# Side-chain replacements in a minibinder against a Desulfobacter cofactor biosynthesis protein

A binding site made mostly of loops poses a mixed chemical problem. Nonpolar side chains lie among charged groups and exposed peptide backbone, so a binder must cover the oily patches while compensating any polar group that it cuts off from water. The site considered here belongs to a dinitrogenase iron-molybdenum cofactor biosynthesis domain-containing protein from Desulfobacter, and its partner is a helical minibinder of 66 residues.

Target sequence: MKIAITTWGNRVSPVFDAAKTLLIADIENQSIHSKKYEVFEPHDIIALAALLNREKVKALVCGAISEPYATRLVENRIRMFAFVTGNAMDILNCLAMHHIIKPAFMMPGCTQLPEMPLP

Starting binder sequence: NNPVQLFVAGFIEYARDGKFDESELKELKKIVDDPDVKRFIEELRKKGFKRLARNLESFVEKIKAQ

This is the structural model for those sequences.
Amino acid sequence: MKIAITTWGNRVSPVFDAAKTLLIADIENQSIHSKKYEVFEPHDIIALAALLNREKVKALVCGAISEPYATRLVENRIRMFAFVTGNAMDILNCLAMHHIIKPAFMMPGCTQLPEMPLP
Amino acid sequence: NNPVQLFVAGFIEYARDGKFDESELKELKKIVDDPDVKRFIEELRKKGFKRLARNLESFVEKIKAQ
């Protein structure tokens, strides 16, 4: 399966709204088989959705996200796990090994990985 | 740079080790009263992230107390 992470250096971007790069990784057999970085603009949600669809990305992992961006991602049918923190490779390895994002990666004060869309 | 990005990055680091780097603190003090930061915290509270919003407000107080 393919996972995309909004990145800031080697970590999940603290805020989606200010992210400029995606790490796109293919995870199979409890390992990372490939990875690449793509530049994107958070304000261009249509282009982001097209990129994720073209790459066959199953889910987007990001940090904090404001309501306008979250709403637009939902409108474009992007499955996401928001309010995630930590080293991007550690998150990918966790997903590869355990198929979940462990609570230790959640932003302090979030007890559950919030999935966008909202109700 | 984005003040909300810097604020949240600082919060994550502070939650990890409970310490302020001097240069980071100087930057945080410049932005802690930014309207975008205040709006971000309030939006989180309205959306039901009440514990996170409280933790962010506590972080604001810790920055100002330095």

All structures and binding effects described here are computed, and none has been measured. Each variant is made from and compared with the working design, the best sequence up to that point. Replacements always refer to the binder.

## V8A + F11V

Both positions lie on helix 1 of the starting binder, where V8 rests against target P14, V15 and M107, and F11 covers target P108. The predicted effect is strongly negative, and the working design is unchanged. No reliable bound arrangement emerges. Both replacements remove nonpolar surface, which probably leaves the helix poorly seated, although their contributions cannot be separated.

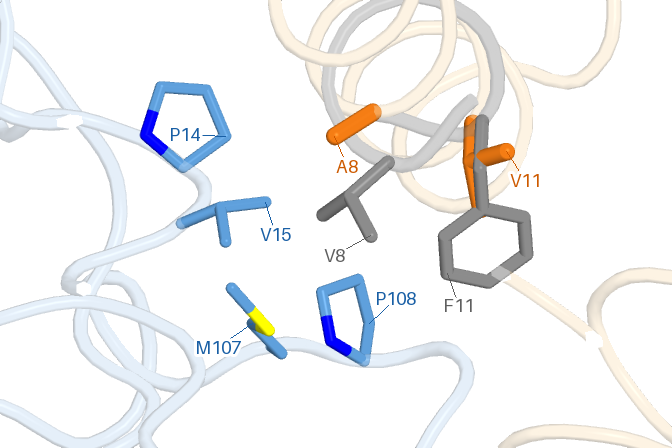
V8A + F11V near target P14, V15, M107 and P108, with old side chains in gray, new ones in orange and target residues in blue. The close-ups each come from a single predicted structure, whose polar contacts are dashed; a bond that most other predictions lack is treated as absent in the text.

## E13D + F49Y

Binder E13, on helix 1, forms a salt bridge with target R11, while the binder's loop residue F49 lies against target F83 and C110. This variant scores far above the starting sequence and becomes the working design. D13 keeps the salt bridge and Y49 has the same partners as F49, so the contacts do not explain the gain. The shorter acid, the added hydroxyl or both could be responsible.

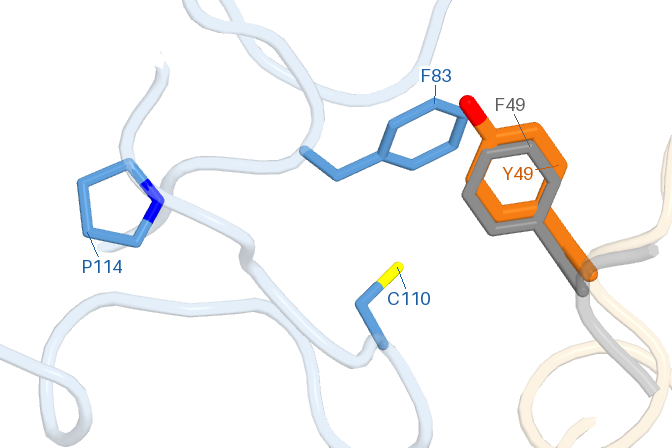
F49Y beside target F83, C110 and P114.

## Q5D + I12M

On helix 1, Q5 touches target W8, P14 and A18, and hydrogen bonds to target S13 and the backbone of target V15. Farther along, binder I12 meets target P14 and T85. The variant is expected to be a much weaker binder and is set aside. It cannot be placed on the target with confidence. Aspartate is shorter than glutamine and lacks its hydrogen-bond donor, a plausible cause, but the flexible methionine may also contribute.

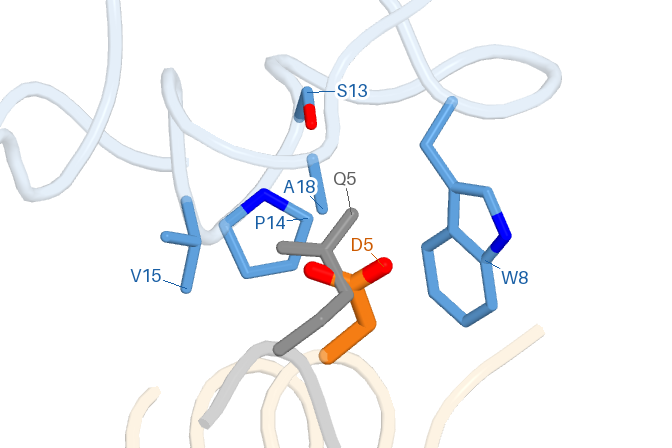
Q5D among target W8, S13, P14, V15 and A18.

## Q5I

Here a branched hydrocarbon replaces the binder amide that bonds to target S13 and the target V15 backbone. The variant underperforms in silico by a wide margin, so Q5 stays. I5 still touches target W8 and P14, but both hydrogen bonds and the contact with target A18 disappear. Binder N55 also loses its bond to the backbone of target P108. Nonpolar contact alone is apparently a poor substitute for the amide.

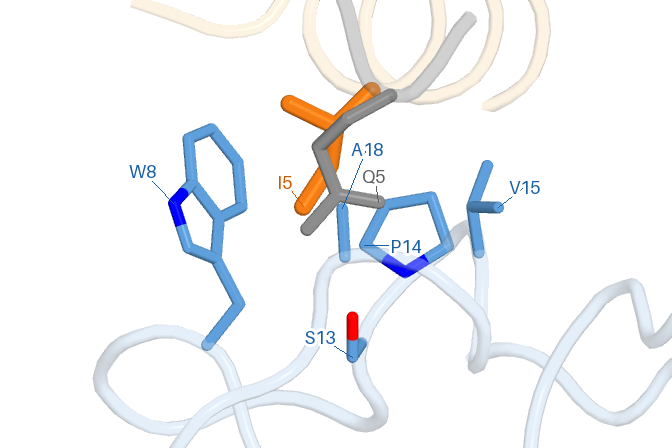
Q5I with target W8, S13, P14, V15 and A18.

## F11Y + A15V

Binder F11 and A15 sit a turn apart on helix 1, both against target P108. The predicted effect is positive, and both replacements join the working design. Y11 keeps the ring contact and adds a hydrogen bond to the backbone of target P108, while binder N55 loses its own bond to that backbone. Binder V15 presents a larger nonpolar group to the same proline. Either the new bond or a closer fit could account for the improvement.

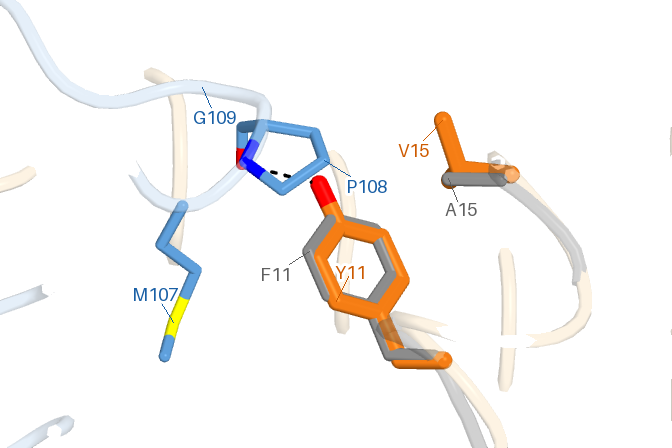
F11Y + A15V alongside target M107, P108 and G109.

## Q5E + Y49A

This pair alters Q5, with its hydrogen bonds to target S13 and V15, and the loop residue Y49, which leans on target F83 and C110. It scores below the working design and is not kept. E5 bonds to target W8 in place of the former partners, and A49 makes no lasting contact. Binder L6 also leaves target W8, and binder K47 loses its salt bridge to target E67. The cost could arise at either replaced position.

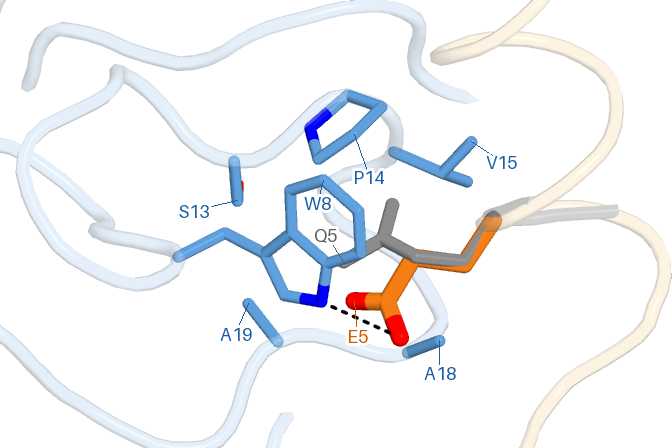
The Q5E replacement near target W8, S13, P14, V15, A18 and A19.

## Q5E + Y49N

Glutamate again replaces the hydrogen-bonding Q5, now with asparagine in place of the ring that meets target F83 and C110. The variant is expected to be a weaker binder, and the working design stands. E5 bonds to target S13 but not to the target V15 backbone, N49 reaches only target F83, and the salt bridge from binder K47 is absent. The missing backbone bond, common to both glutamate variants, is a possible explanation.

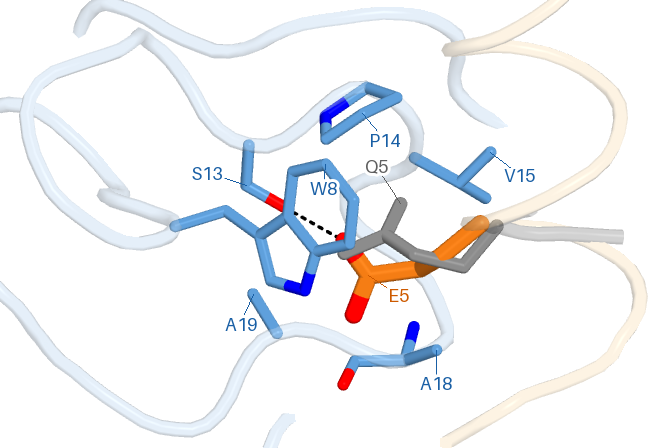
Q5E shown against target W8, S13, P14, V15, A18 and A19.

## V8E + Y11F

On helix 1, V8 lies among target P14, V15 and M107, and Y11 bonds to the backbone of target P108. This variant scores far below the working design and is dropped. No dependable model of the complex results. Burying a carboxylate among nonpolar groups is probably the larger penalty, since earlier designs bind in the models with F11, but the two replacements are not tested separately.

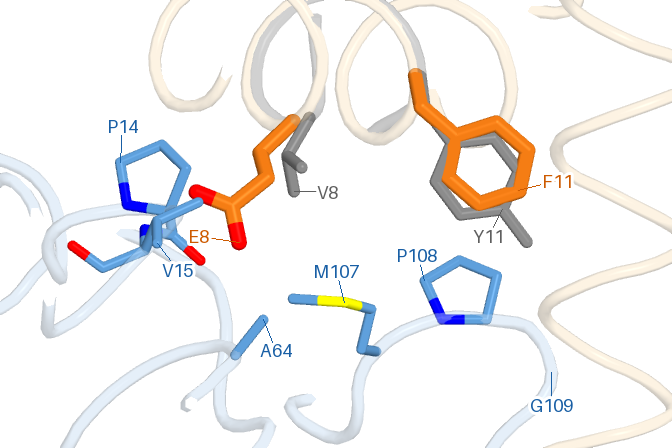
V8E + Y11F laid onto the earlier design's pose, near target P14, V15, M107 and P108.

## N2S + Q5E

N2, in the loop before helix 1, touches target A18, as does binder Q5 alongside its hydrogen bonds and its contacts with target W8 and P14. The predicted effect is sharply negative, and neither replacement is retained. S2 only grazes target A18, while E5 keeps that contact alone and makes no hydrogen bond to the target. The beginning of the helix seems to lose much of its anchorage.

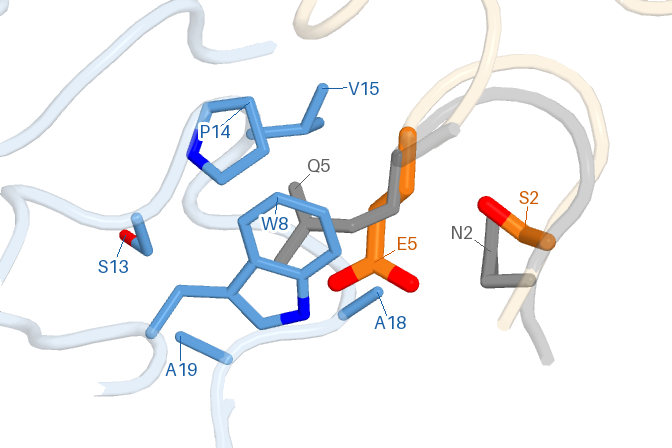
N2S + Q5E beside target W8, S13, P14, V15, A18 and A19.

## Q5E

The only change here turns the amide of Q5, bonded to target S13 and V15, into a carboxylate of similar size. The variant greatly underperforms in silico, and glutamine remains. E5 keeps the packing contacts and bonds to target W8, but both original hydrogen bonds are lost. Binder R16 also comes near the like-charged target R11, and binder K47 loses its salt bridge.

Charged glutamate, like aspartate and isoleucine, has no side-chain donor, which suggests that position 5 needs one. Because Q5E alone fares worse than it does with Y49A or Y49N, those pairs do not show that losing Y49 is harmful.

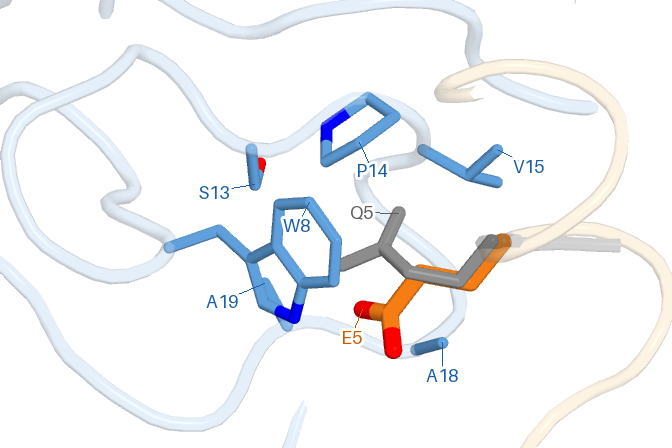
Q5E on its own, with target W8, S13, P14, V15, A18 and A19.

## R51F

R51, on helix 4, lies against target G109. With phenylalanine there, the variant scores below the working design, which keeps its arginine. F51 makes only glancing contact with the glycine. Elsewhere, binder V4 reaches target V15 and the salt bridge from binder K47 disappears. A rigid ring probably finds little to cover here, whereas arginine can bend along the loop and remain solvated.

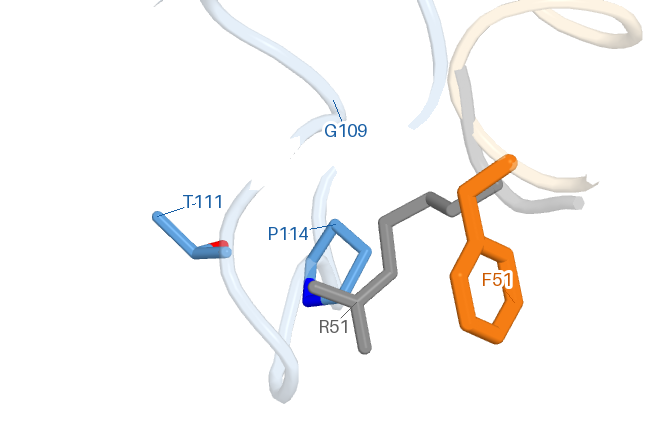
R51F near target G109, T111 and P114.

## A9M

The methyl group of A9, on helix 1, fits against target W8 and P14. The methionine variant is expected to be a weaker binder and is not carried forward. M9 touches the same residues, but binder Q5 and L6 both lose contact with target W8, and binder R16 approaches target R11. The longer side chain appears to crowd its neighbors away from the tryptophan.

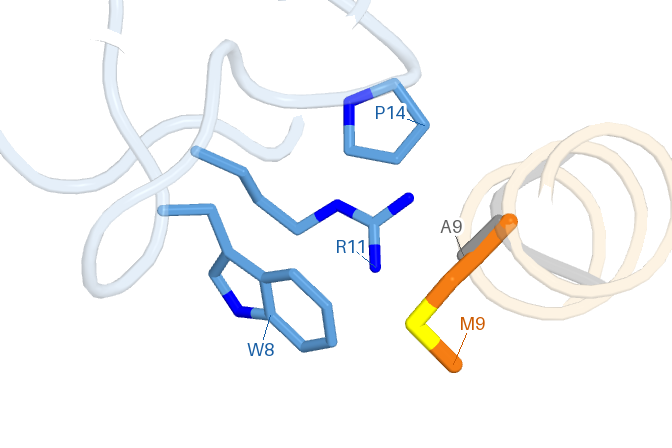
A9M beside target W8, R11 and P14.

## I12Y

I12, on helix 1, spans target P14 and T85. The predicted effect of tyrosine is strongly negative, so isoleucine is retained. Y12 meets target T85, G86 and P108 but no longer P14. Binder Q5 also leaves target P14 and, with binder V4, gains contact with target V15, while binder K47 loses its salt bridge. The bulky ring may shift the helix into a less favorable position despite the new contacts.

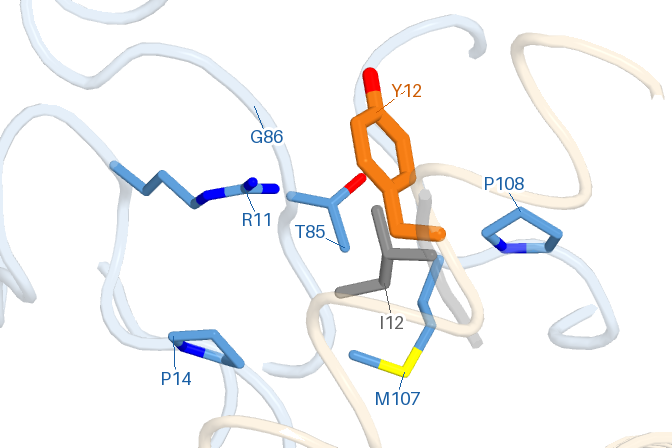
I12Y among target P14, T85, G86 and P108.

## A9T

Threonine adds a branch and a hydroxyl where binder A9 meets target W8 and P14. This variant scores far below the working design and is discarded. T9 touches only the tryptophan. As with methionine, binder Q5 and L6 lose target W8 and binder R16 nears target R11, although binder L52 gains contact with target G109. Both results suggest limited room at position 9. Threonine may cost more because it branches close to the backbone and is less suited to a helix.

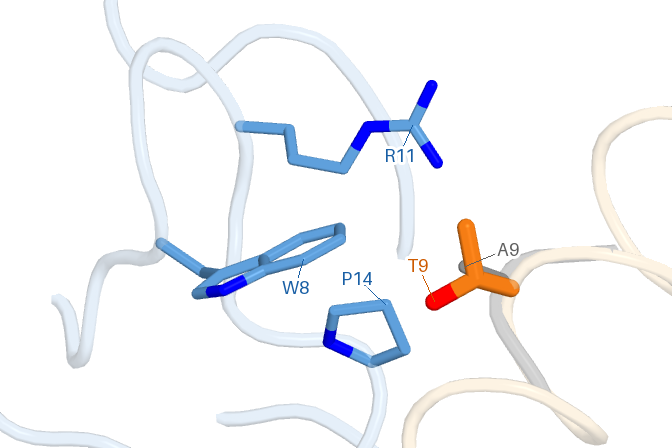
A9T with target W8, R11 and P14.

## V8R

A long, positively charged side chain replaces the binder valine that sits against target P14, V15 and M107. The variant is expected to be a far weaker binder, and V8 stays. Its position on the target is too uncertain for contacts to be assigned. This single replacement shows that position 8 is sensitive in its own right, and the pairs containing alanine and glutamate are consistent with a preference for a nonpolar group of about valine's size.

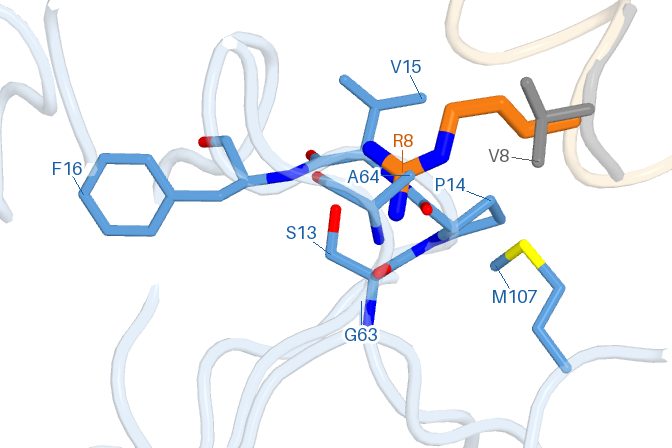
V8R superimposed on the earlier design's pose, near target P14, V15, F16, A64 and M107.

## K47S

K47, on helix 3, lies along target E67 and forms a salt bridge with it. The serine variant outperforms the working design in silico and takes its place. S47 still touches target E67 and now hydrogen bonds to its backbone. Binder Q5 gains a bond to the backbone of target A18, and both it and binder V4 settle against target V15. In exchange, binder N2 leaves target A18, binder Q5 leaves target P14, and binder L52 loses a backbone bond with target G109.

A short side chain bonded to backbone may be less costly to immobilize than a flexible lysine, though the adjustments elsewhere could also matter. The result suggests that losing this salt bridge is not the main reason earlier variants fall behind.

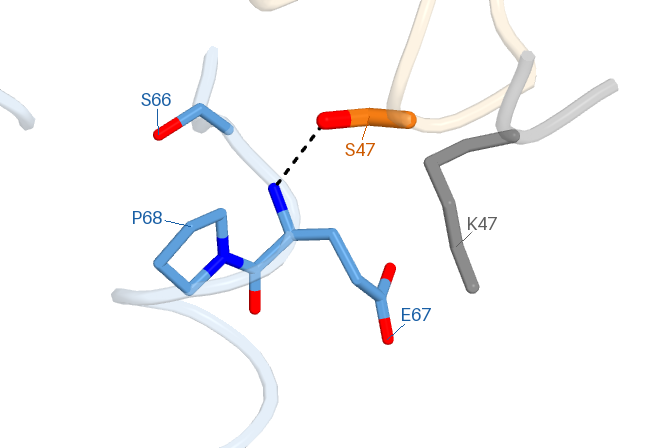
K47S next to target S66, E67 and P68.

## The resulting design

The best design of the series carries E13D + F49Y, F11Y + A15V and K47S. It scores far above the starting sequence, and its interface is predicted with confidence.

Final binder sequence: NNPVQLFVAGYIDYVRDGKFDESELKELKKIVDDPDVKRFIEELRKSGYKRLARNLESFVEKIKAQ

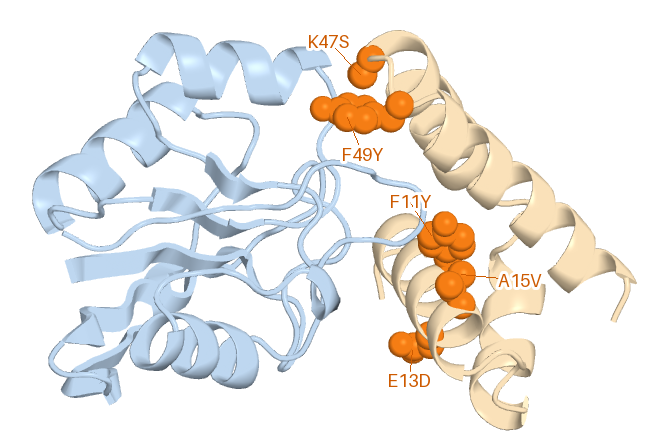
The whole final complex, with the target in pale blue, the binder in pale orange and side chains that differ from the start as orange spheres.

## What the target favors

In the predictions, helix 1 carries most of the interface. They favor glutamine at binder position 5, where the amide bonds to target S13 and the backbone of target V15 and A18. They also favor compact nonpolar residues along the same face: valine at position 8 against target P14, V15 and M107, alanine at position 9 beside target W8, and isoleucine at position 12 against target T85. Binder Y11 and V15 are favored as a pair around target P108, combining nonpolar cover with a backbone hydrogen bond.

Beyond that helix, binder L44, Y49 and L52 gather on target F83, and serine is preferred to lysine at position 47, by the backbone of target E67. Binder Y49 and D13, the latter paired with target R11, are supported only as a combination.

The predictions disfavor an acid or a hydrocarbon at binder position 5, charge at position 8, added bulk at position 9, and the aromatic replacements tried at positions 12 and 51. Overall, they favor a binder that fits these loops closely with modest nonpolar side chains and offers neutral hydrogen-bond donors to the exposed backbone.